# Substitutions in a minibinder against acetone carboxylase subunit gamma

Our target is a bacterial acetone carboxylase gamma subunit: MSVSHDINTLRELKDGKLSFEKLHGLISGFKDADRFDKMVQIWQESVEWDDPILLPLAEHLFVVRKPDGRRVVKSTWGYEYCEAQENWKLHAKVFVRDTEELINEIYPDKLGCDPEWMQLREYYDPLSGTLLEVEVVPPGYPIVHDFKPDIDTFYRDWLGRPVP

We begin with this 64-residue minibinder: MKFTEQEIRDLEHKRFLMQPRNPGQQVDENIYVKFVRAKGRFYFVFFENDGDDIHVLDIIELFN

Modelled complex:
Amino acid sequence: MSVSHDINTLRELKDGKLSFEKLHGLISGFKDADRFDKMVQIWQESVEWDDPILLPLAEHLFVVRKPDGRRVVKSTWGYEYCEAQENWKLHAKVFVRDTEELINEIYPDKLGCDPEWMQLREYYDPLSGTLLEVEVVPPGYPIVHDFKPDIDTFYRDWLGRPVP
Amino acid sequence: MKFTEQEIRDLEHKRFLMQPRNPGQQVDENIYVKFVRAKGRFYFVFFENDGDDIHVLDIIELFN
């Protein structure tokens, strides 16, 4: 596959200037390990802080390495949630939509849920105020740690190398 | 990793793709991409969202 890998192509992707055909072709054209490294490079260039990104957790959440060697969960805007093995959701700003009025602010009646059976739980980045994740959960459902990344195993088993 | 037809339907009906305040990155008229965690892995999900319905167009795994 012959795809441009120059800095201009990466900047166009960062700036949201690539069309669907070009973006889809770029991502699908990367090899497994190369795709990971290329996307990490793109995310690293999209943030203003210098901590190396080790693993994405979500669009705006990353596990990074700190100068002292710790691995912490950090947002695009620089908020540091916790150590990588802990649940970042416990450190986010949580808003619960548990009434018809609150649910209808986001989803019109045809798309809403019955708040007696399900609630919308929203997780916001405390620094930027950006919505990070929405869960649809029964009333009283606990905030679970639904993704515990084993970074060392991921790098060894899927990438074939140690964590940098 | 392949998604089954039911898993694709689940994505299309899940309210997190259908988020007016966080619609994903627009890459064409009514076409968006979101970075989604599912099945213990990460994916780019390309989808059409016309305000009423979502149709998954493709799913590309980040790591494999």

The site is largely hydrophobic. The target's helices supply F20, L23, I27, F36, M39, W43, F154 and W158, its strands supply P56, L57 and V134, and its loops supply Y107, L131 and F147. Among these sit charged residues such as E59 and E122.

The structures and binding effects, however believable, are computed rather than measured. Every substitution is in the binder, and each variant is built on and compared with the best design so far, the incumbent. Our first incumbent has no reliably modelled position on the target.

## 1. R15->K, F46->E, L62->F

Together, R15->K in the helix, F46->E in the third strand and L62->F in the tail make the binder less sticky in the prediction. Neither design docks convincingly, so contacts cannot tell us why. Exchanging a phenyl ring for a charge is the most drastic change, but we cannot single it out.

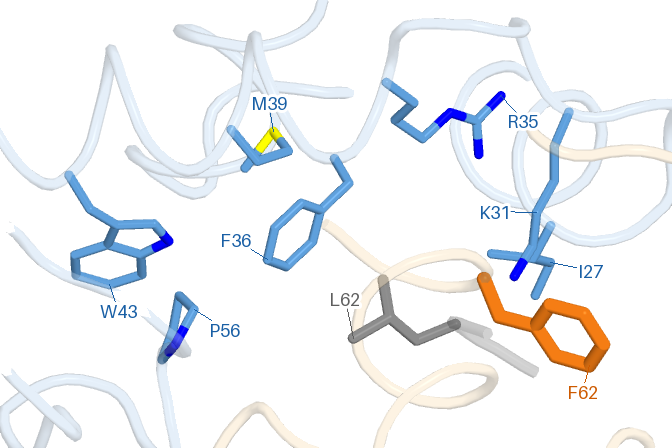
L62->F with the target's F36, M39 and W43, showing the old side chain in gray, the new in orange and target residues in blue. In every panel, a dashed line is a polar contact in that particular model; a bond that most other predictions lack is treated as absent in the text.

## 2. N22->H, F42->L

The variant with N22->H in a loop and F42->L in the third strand is, as modelled, a weaker binder. One position gains a ring and the other loses one, but the pose remains uncertain and the cause unclear.

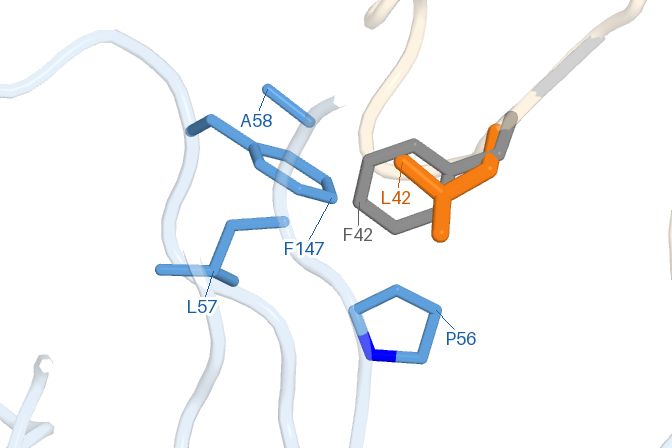
F42->L with the target's P56, L57 and F147.

## 3. Q19->F

Computationally, the binder carrying Q19->F performs comparably to the incumbent. Replacing a polar amide with an aromatic ring in the loop after the helix leaves the pose unresolved, and we keep glutamine.

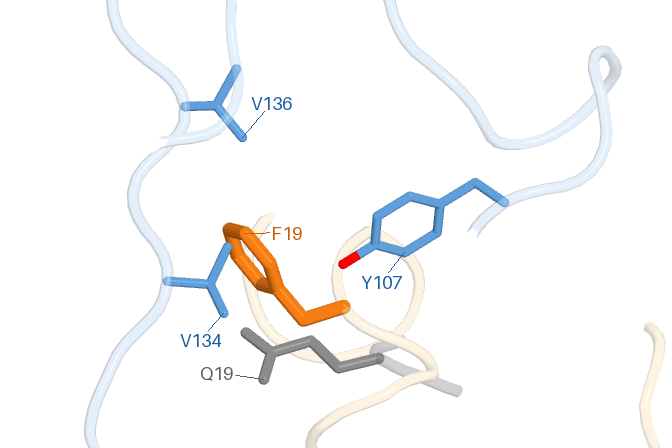
Q19->F with the target's Y107, V134 and V136, the old binder overlaid on the new pose.

## 4. F35->Y

With F35->Y in the second strand, predicted affinity falls. The only addition is a hydroxyl, which may be costly to bury without a partner, though we have no dependable contacts to check that against.

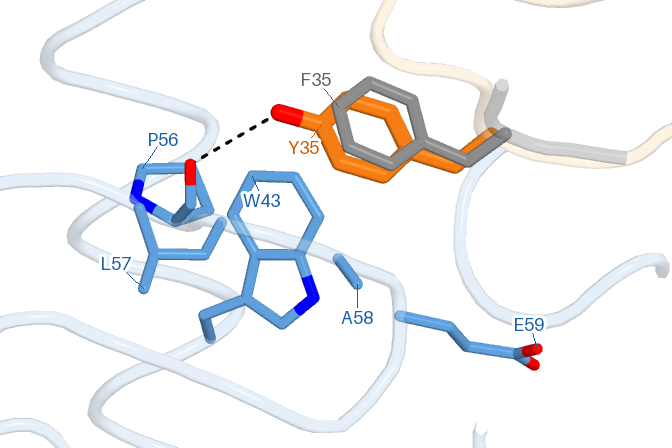
F35->Y with the target's W43, P56, A58 and E59.

## 5. R15->W, F35->K, N64->Y

We mark the combination of R15->W, F35->K and N64->Y as affinity-reducing in the prediction. The helix and the last residue gain aromatic rings, while the second strand trades one for a charge. Docking is still ambiguous, so we cannot apportion the loss.

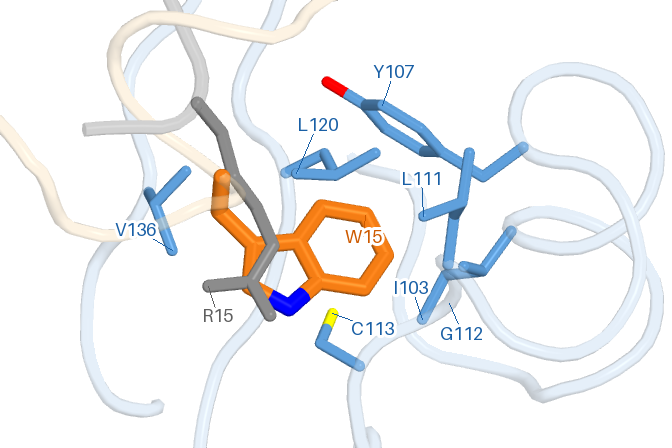
R15->W with the target's Y107, L111, L120 and V136.

## 6. Q19->H

Q19->H leaves the modelled binder about as sticky as before. Yet we now see a credible pose: the loop histidine lies against the target's I106, Y107, L131 and V134 and hydrogen-bonds to its E122. A polar ring suits such mixed surroundings, but with no clear advantage we keep the starting design.

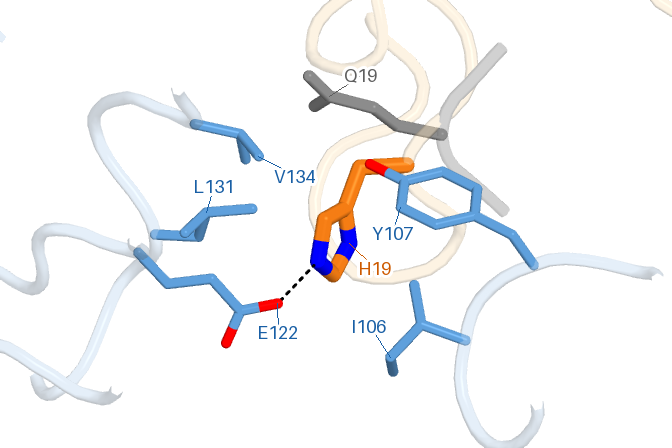
Q19->H with the target's I106, Y107, E122, L131 and V134.

## 7. R41->V

Modelled with the target, the R41->V variant appears to bind more weakly. A long, charged side chain in the third strand becomes short and branched. Lost reach or charge could matter, but neither pose is firm enough to say.

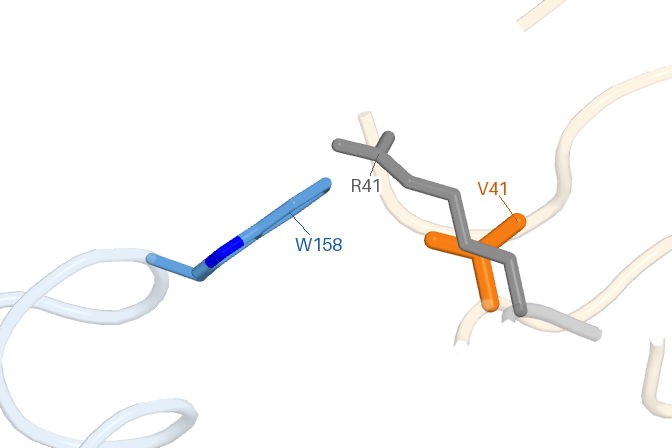
R41->V with the target's W158.

## 8. M18->Y, F35->M

In the calculation, M18->Y with F35->M compares unfavorably with the incumbent. The helix gains a ring and the second strand loses one, with no trustworthy contacts to explain the result.

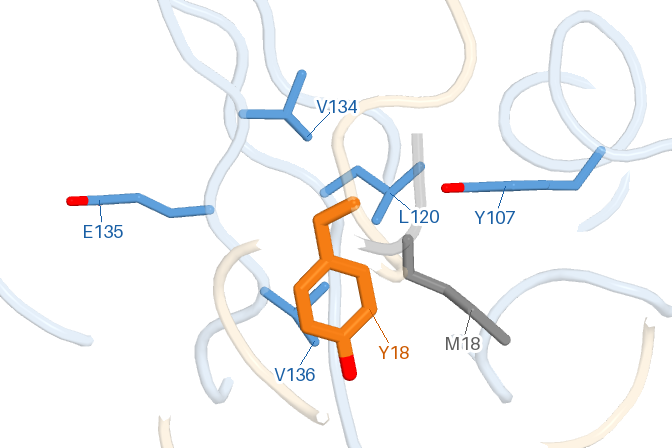
M18->Y with the target's Y107, L120 and V134, the old binder overlaid on the new pose.

## 9. R37->E, F46->A

With R37->E and F46->A, expected affinity drops. The first reverses a charge in the second strand, and the second strips a ring from the third. Either could be responsible, since the binder again finds no definite placement.

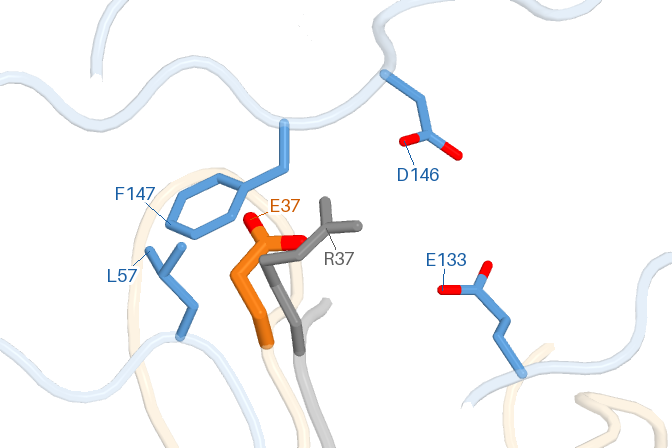
R37->E with the target's E133, D146 and F147.

## 10. R15->L, Q25->K, K34->R

Taken together, R15->L, Q25->K and K34->R are predicted to be strongly affinity-enhancing. We go from an uncertain pose to a well-defined one. The binder's K25, in the first strand, hydrogen-bonds to the backbone of the target's K14. Its R34, in the second strand, forms a salt bridge with the target's E59, while L15 in the helix makes no consistent contact.

Arginine's broad guanidinium group suits a carboxylate, and leucine favors a helix, so the gain may be partly direct and partly structural. No variant separates these effects, and all three substitutions enter the new incumbent.

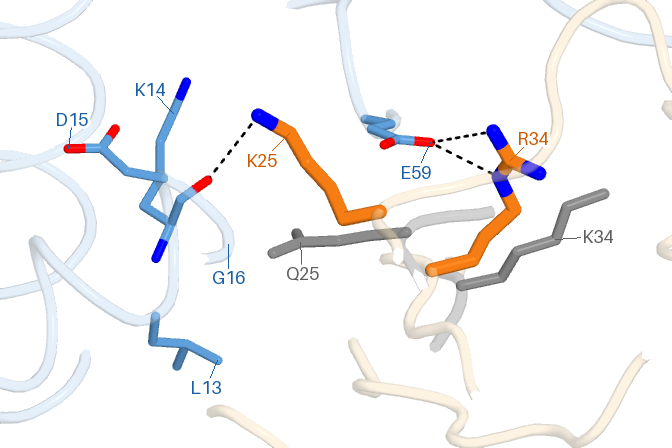
Q25->K and K34->R with the target's K14, D15 and E59.

## 11. M18->W, F46->N

M18->W and F46->N make the binder less sticky in the model. In the helix, tryptophan meets the same target residues as methionine did: L131, L132 and E133. In the third strand, F46 rested against the target's F20, L23 and I27, whereas asparagine reaches only L23.

The binder's V27 also loses its backbone hydrogen bond and packing with the target's F20, although new contacts appear elsewhere. A small amide is probably a poor cover for this hydrophobic patch, but tryptophan may share the blame.

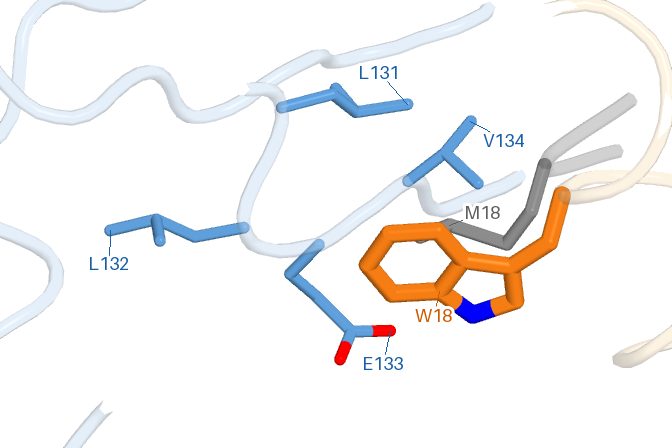
M18->W with the target's L131, L132, E133 and V134.

## 12. R21->K

The R21->K variant, as modelled, seems no different as a binder. In this loop, arginine makes a salt bridge with the target's E122, hydrogen-bonds to Y124 and touches L131, but it also sits near the positive R97. Lysine retains only the L131 contact, so lost attraction and relieved repulsion may roughly cancel. The binder's K25 also loses its hydrogen bond. We keep arginine.

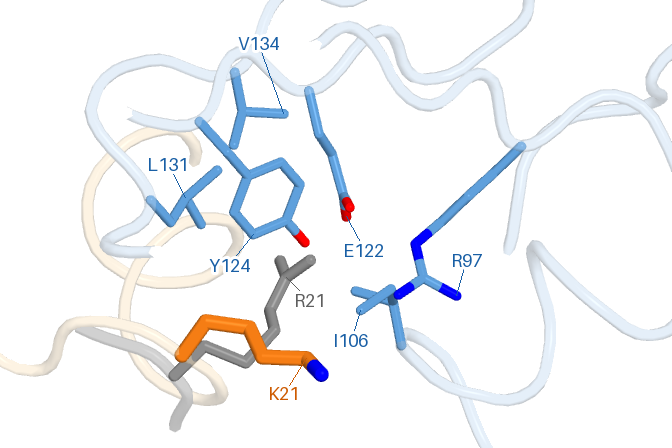
R21->K with the target's R97, E122, Y124 and L131.

## 13. I31->L, F63->M

Computationally, the binder carrying I31->L and F63->M compares favorably with the incumbent. In the second strand, I31 touched the target's F20, while leucine has no persistent partner here. In the tail, F63 lay against the target's F36, M39 and W43. Methionine keeps F36 and reaches F154, W158 and L159 instead, and the neighboring binder residue L62 also picks up F36.

A flexible methionine may settle among these rings more easily than a rigid phenylalanine, offsetting losses such as the contacts between binder V27 and target F20. We cannot credit it alone, and both substitutions go forward.

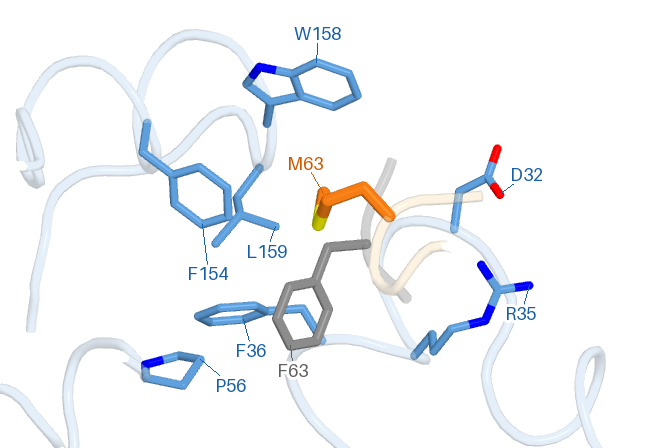
F63->M with the target's F36, F154, W158 and L159.

## 14. F44->L

With F44->L in the third strand, predicted affinity falls sharply. Leucine keeps phenylalanine's contact with the target's M39 and even adds I27, so the local contacts do not explain the drop. Elsewhere, amid some gains, the binder's F42 loses the target's L57, and its L62 loses F36. Perhaps the ring helps hold its neighbors in place, and we retain it.

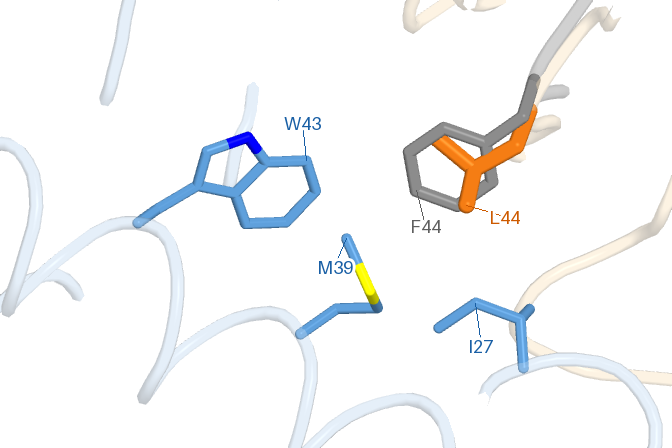
F44->L with the target's I27, M39 and W43.

## 15. F42->W

We annotate F42->W as affinity-enhancing in the prediction. Phenylalanine in this third-strand position touched the target's P56, L57 and F147. Tryptophan gives up L57, adds L55 and F154, and hydrogen-bonds to the backbone of P56.

The indole offers both a wider hydrophobic face and an NH donor. These apparently outweigh the loss of salt bridges from binder K14 to target E133 and from binder R37 to target D146. This variant becomes the incumbent.

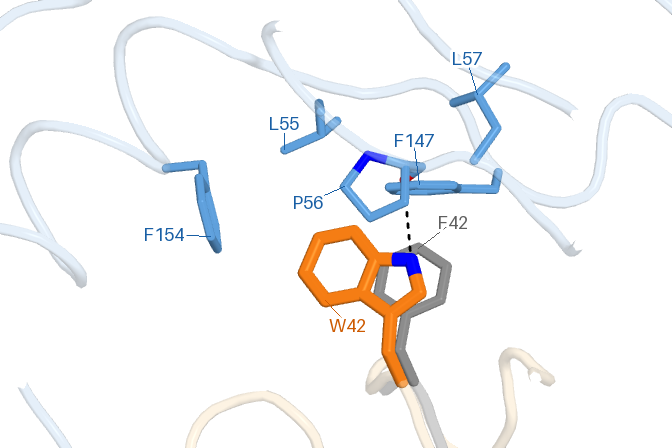
F42->W with the target's L55, P56, F147 and F154.

## 16. W42->A, F46->T

W42->A and F46->T render the modelled binder far less sticky. Alanine only grazes the target's F147, giving up tryptophan's hydrogen bond and other packing. Threonine makes no lasting contact where F46 met the target's F20, L23 and H24. The pose shifts, and the binder's H13 loses its hold on the target's Y107. Removing two rings from one strand probably leaves too little to anchor it, though we cannot divide the loss between them.

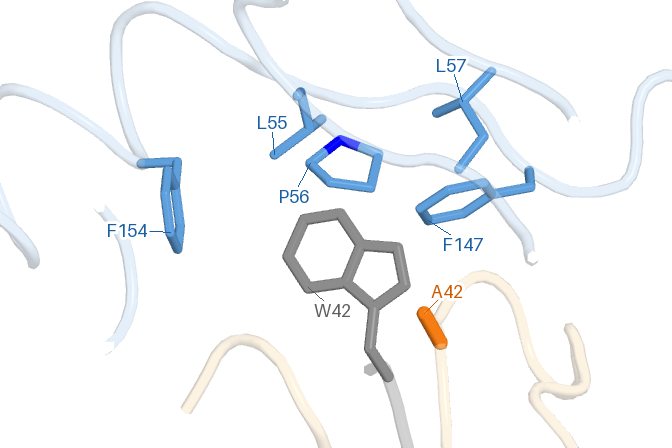
W42->A with the target's L55, P56, F147 and F154.

## What this target wants

The best design is variant 15, which carries R15->L, Q25->K, I31->L, K34->R, F42->W and F63->M: MKFTEQEIRDLEHKLFLMQPRNPGKQVDENLYVRFVRAKGRWYFVFFENDGDDIHVLDIIELMN

Its modelled interface is well defined, and it is predicted to bind far better than the start.

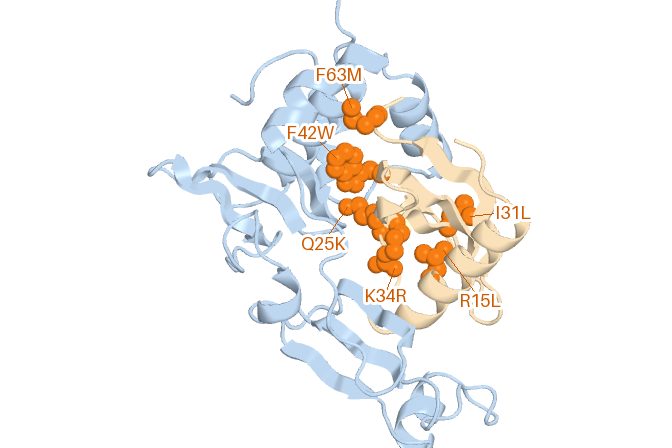
The final complex, with the target pale blue, the binder pale orange and side chains that differ from the start as orange spheres.

The predictions favor an aromatic third strand. The binder's W42 covers the target's L55, P56, F147 and F154 and hydrogen-bonds to the P56 backbone. Its F44 meets the target's I27, M39 and W43, and its F46 meets F20, L23 and H24. Single substitutions support positions 42 and 44, whereas F46 only ever changes in company. On the second strand, binder F35 lies against the target's W43 and P56, and even tyrosine is disfavored there.

Around this core, the models favor nonpolar side chains: binder L17 and M18 beside the target's V134 and L131 respectively, and L62 and a flexible M63 beside its F36. Arginine at binder position 34 pairs with the target's E59, and R41, which valine replaces poorly, lies along its W158. Binder position 21 accepts either arginine or lysine.

Above all, the predictions discourage shrinking the rings at binder positions 42, 44 and 46, or putting small polar or charged residues in their place.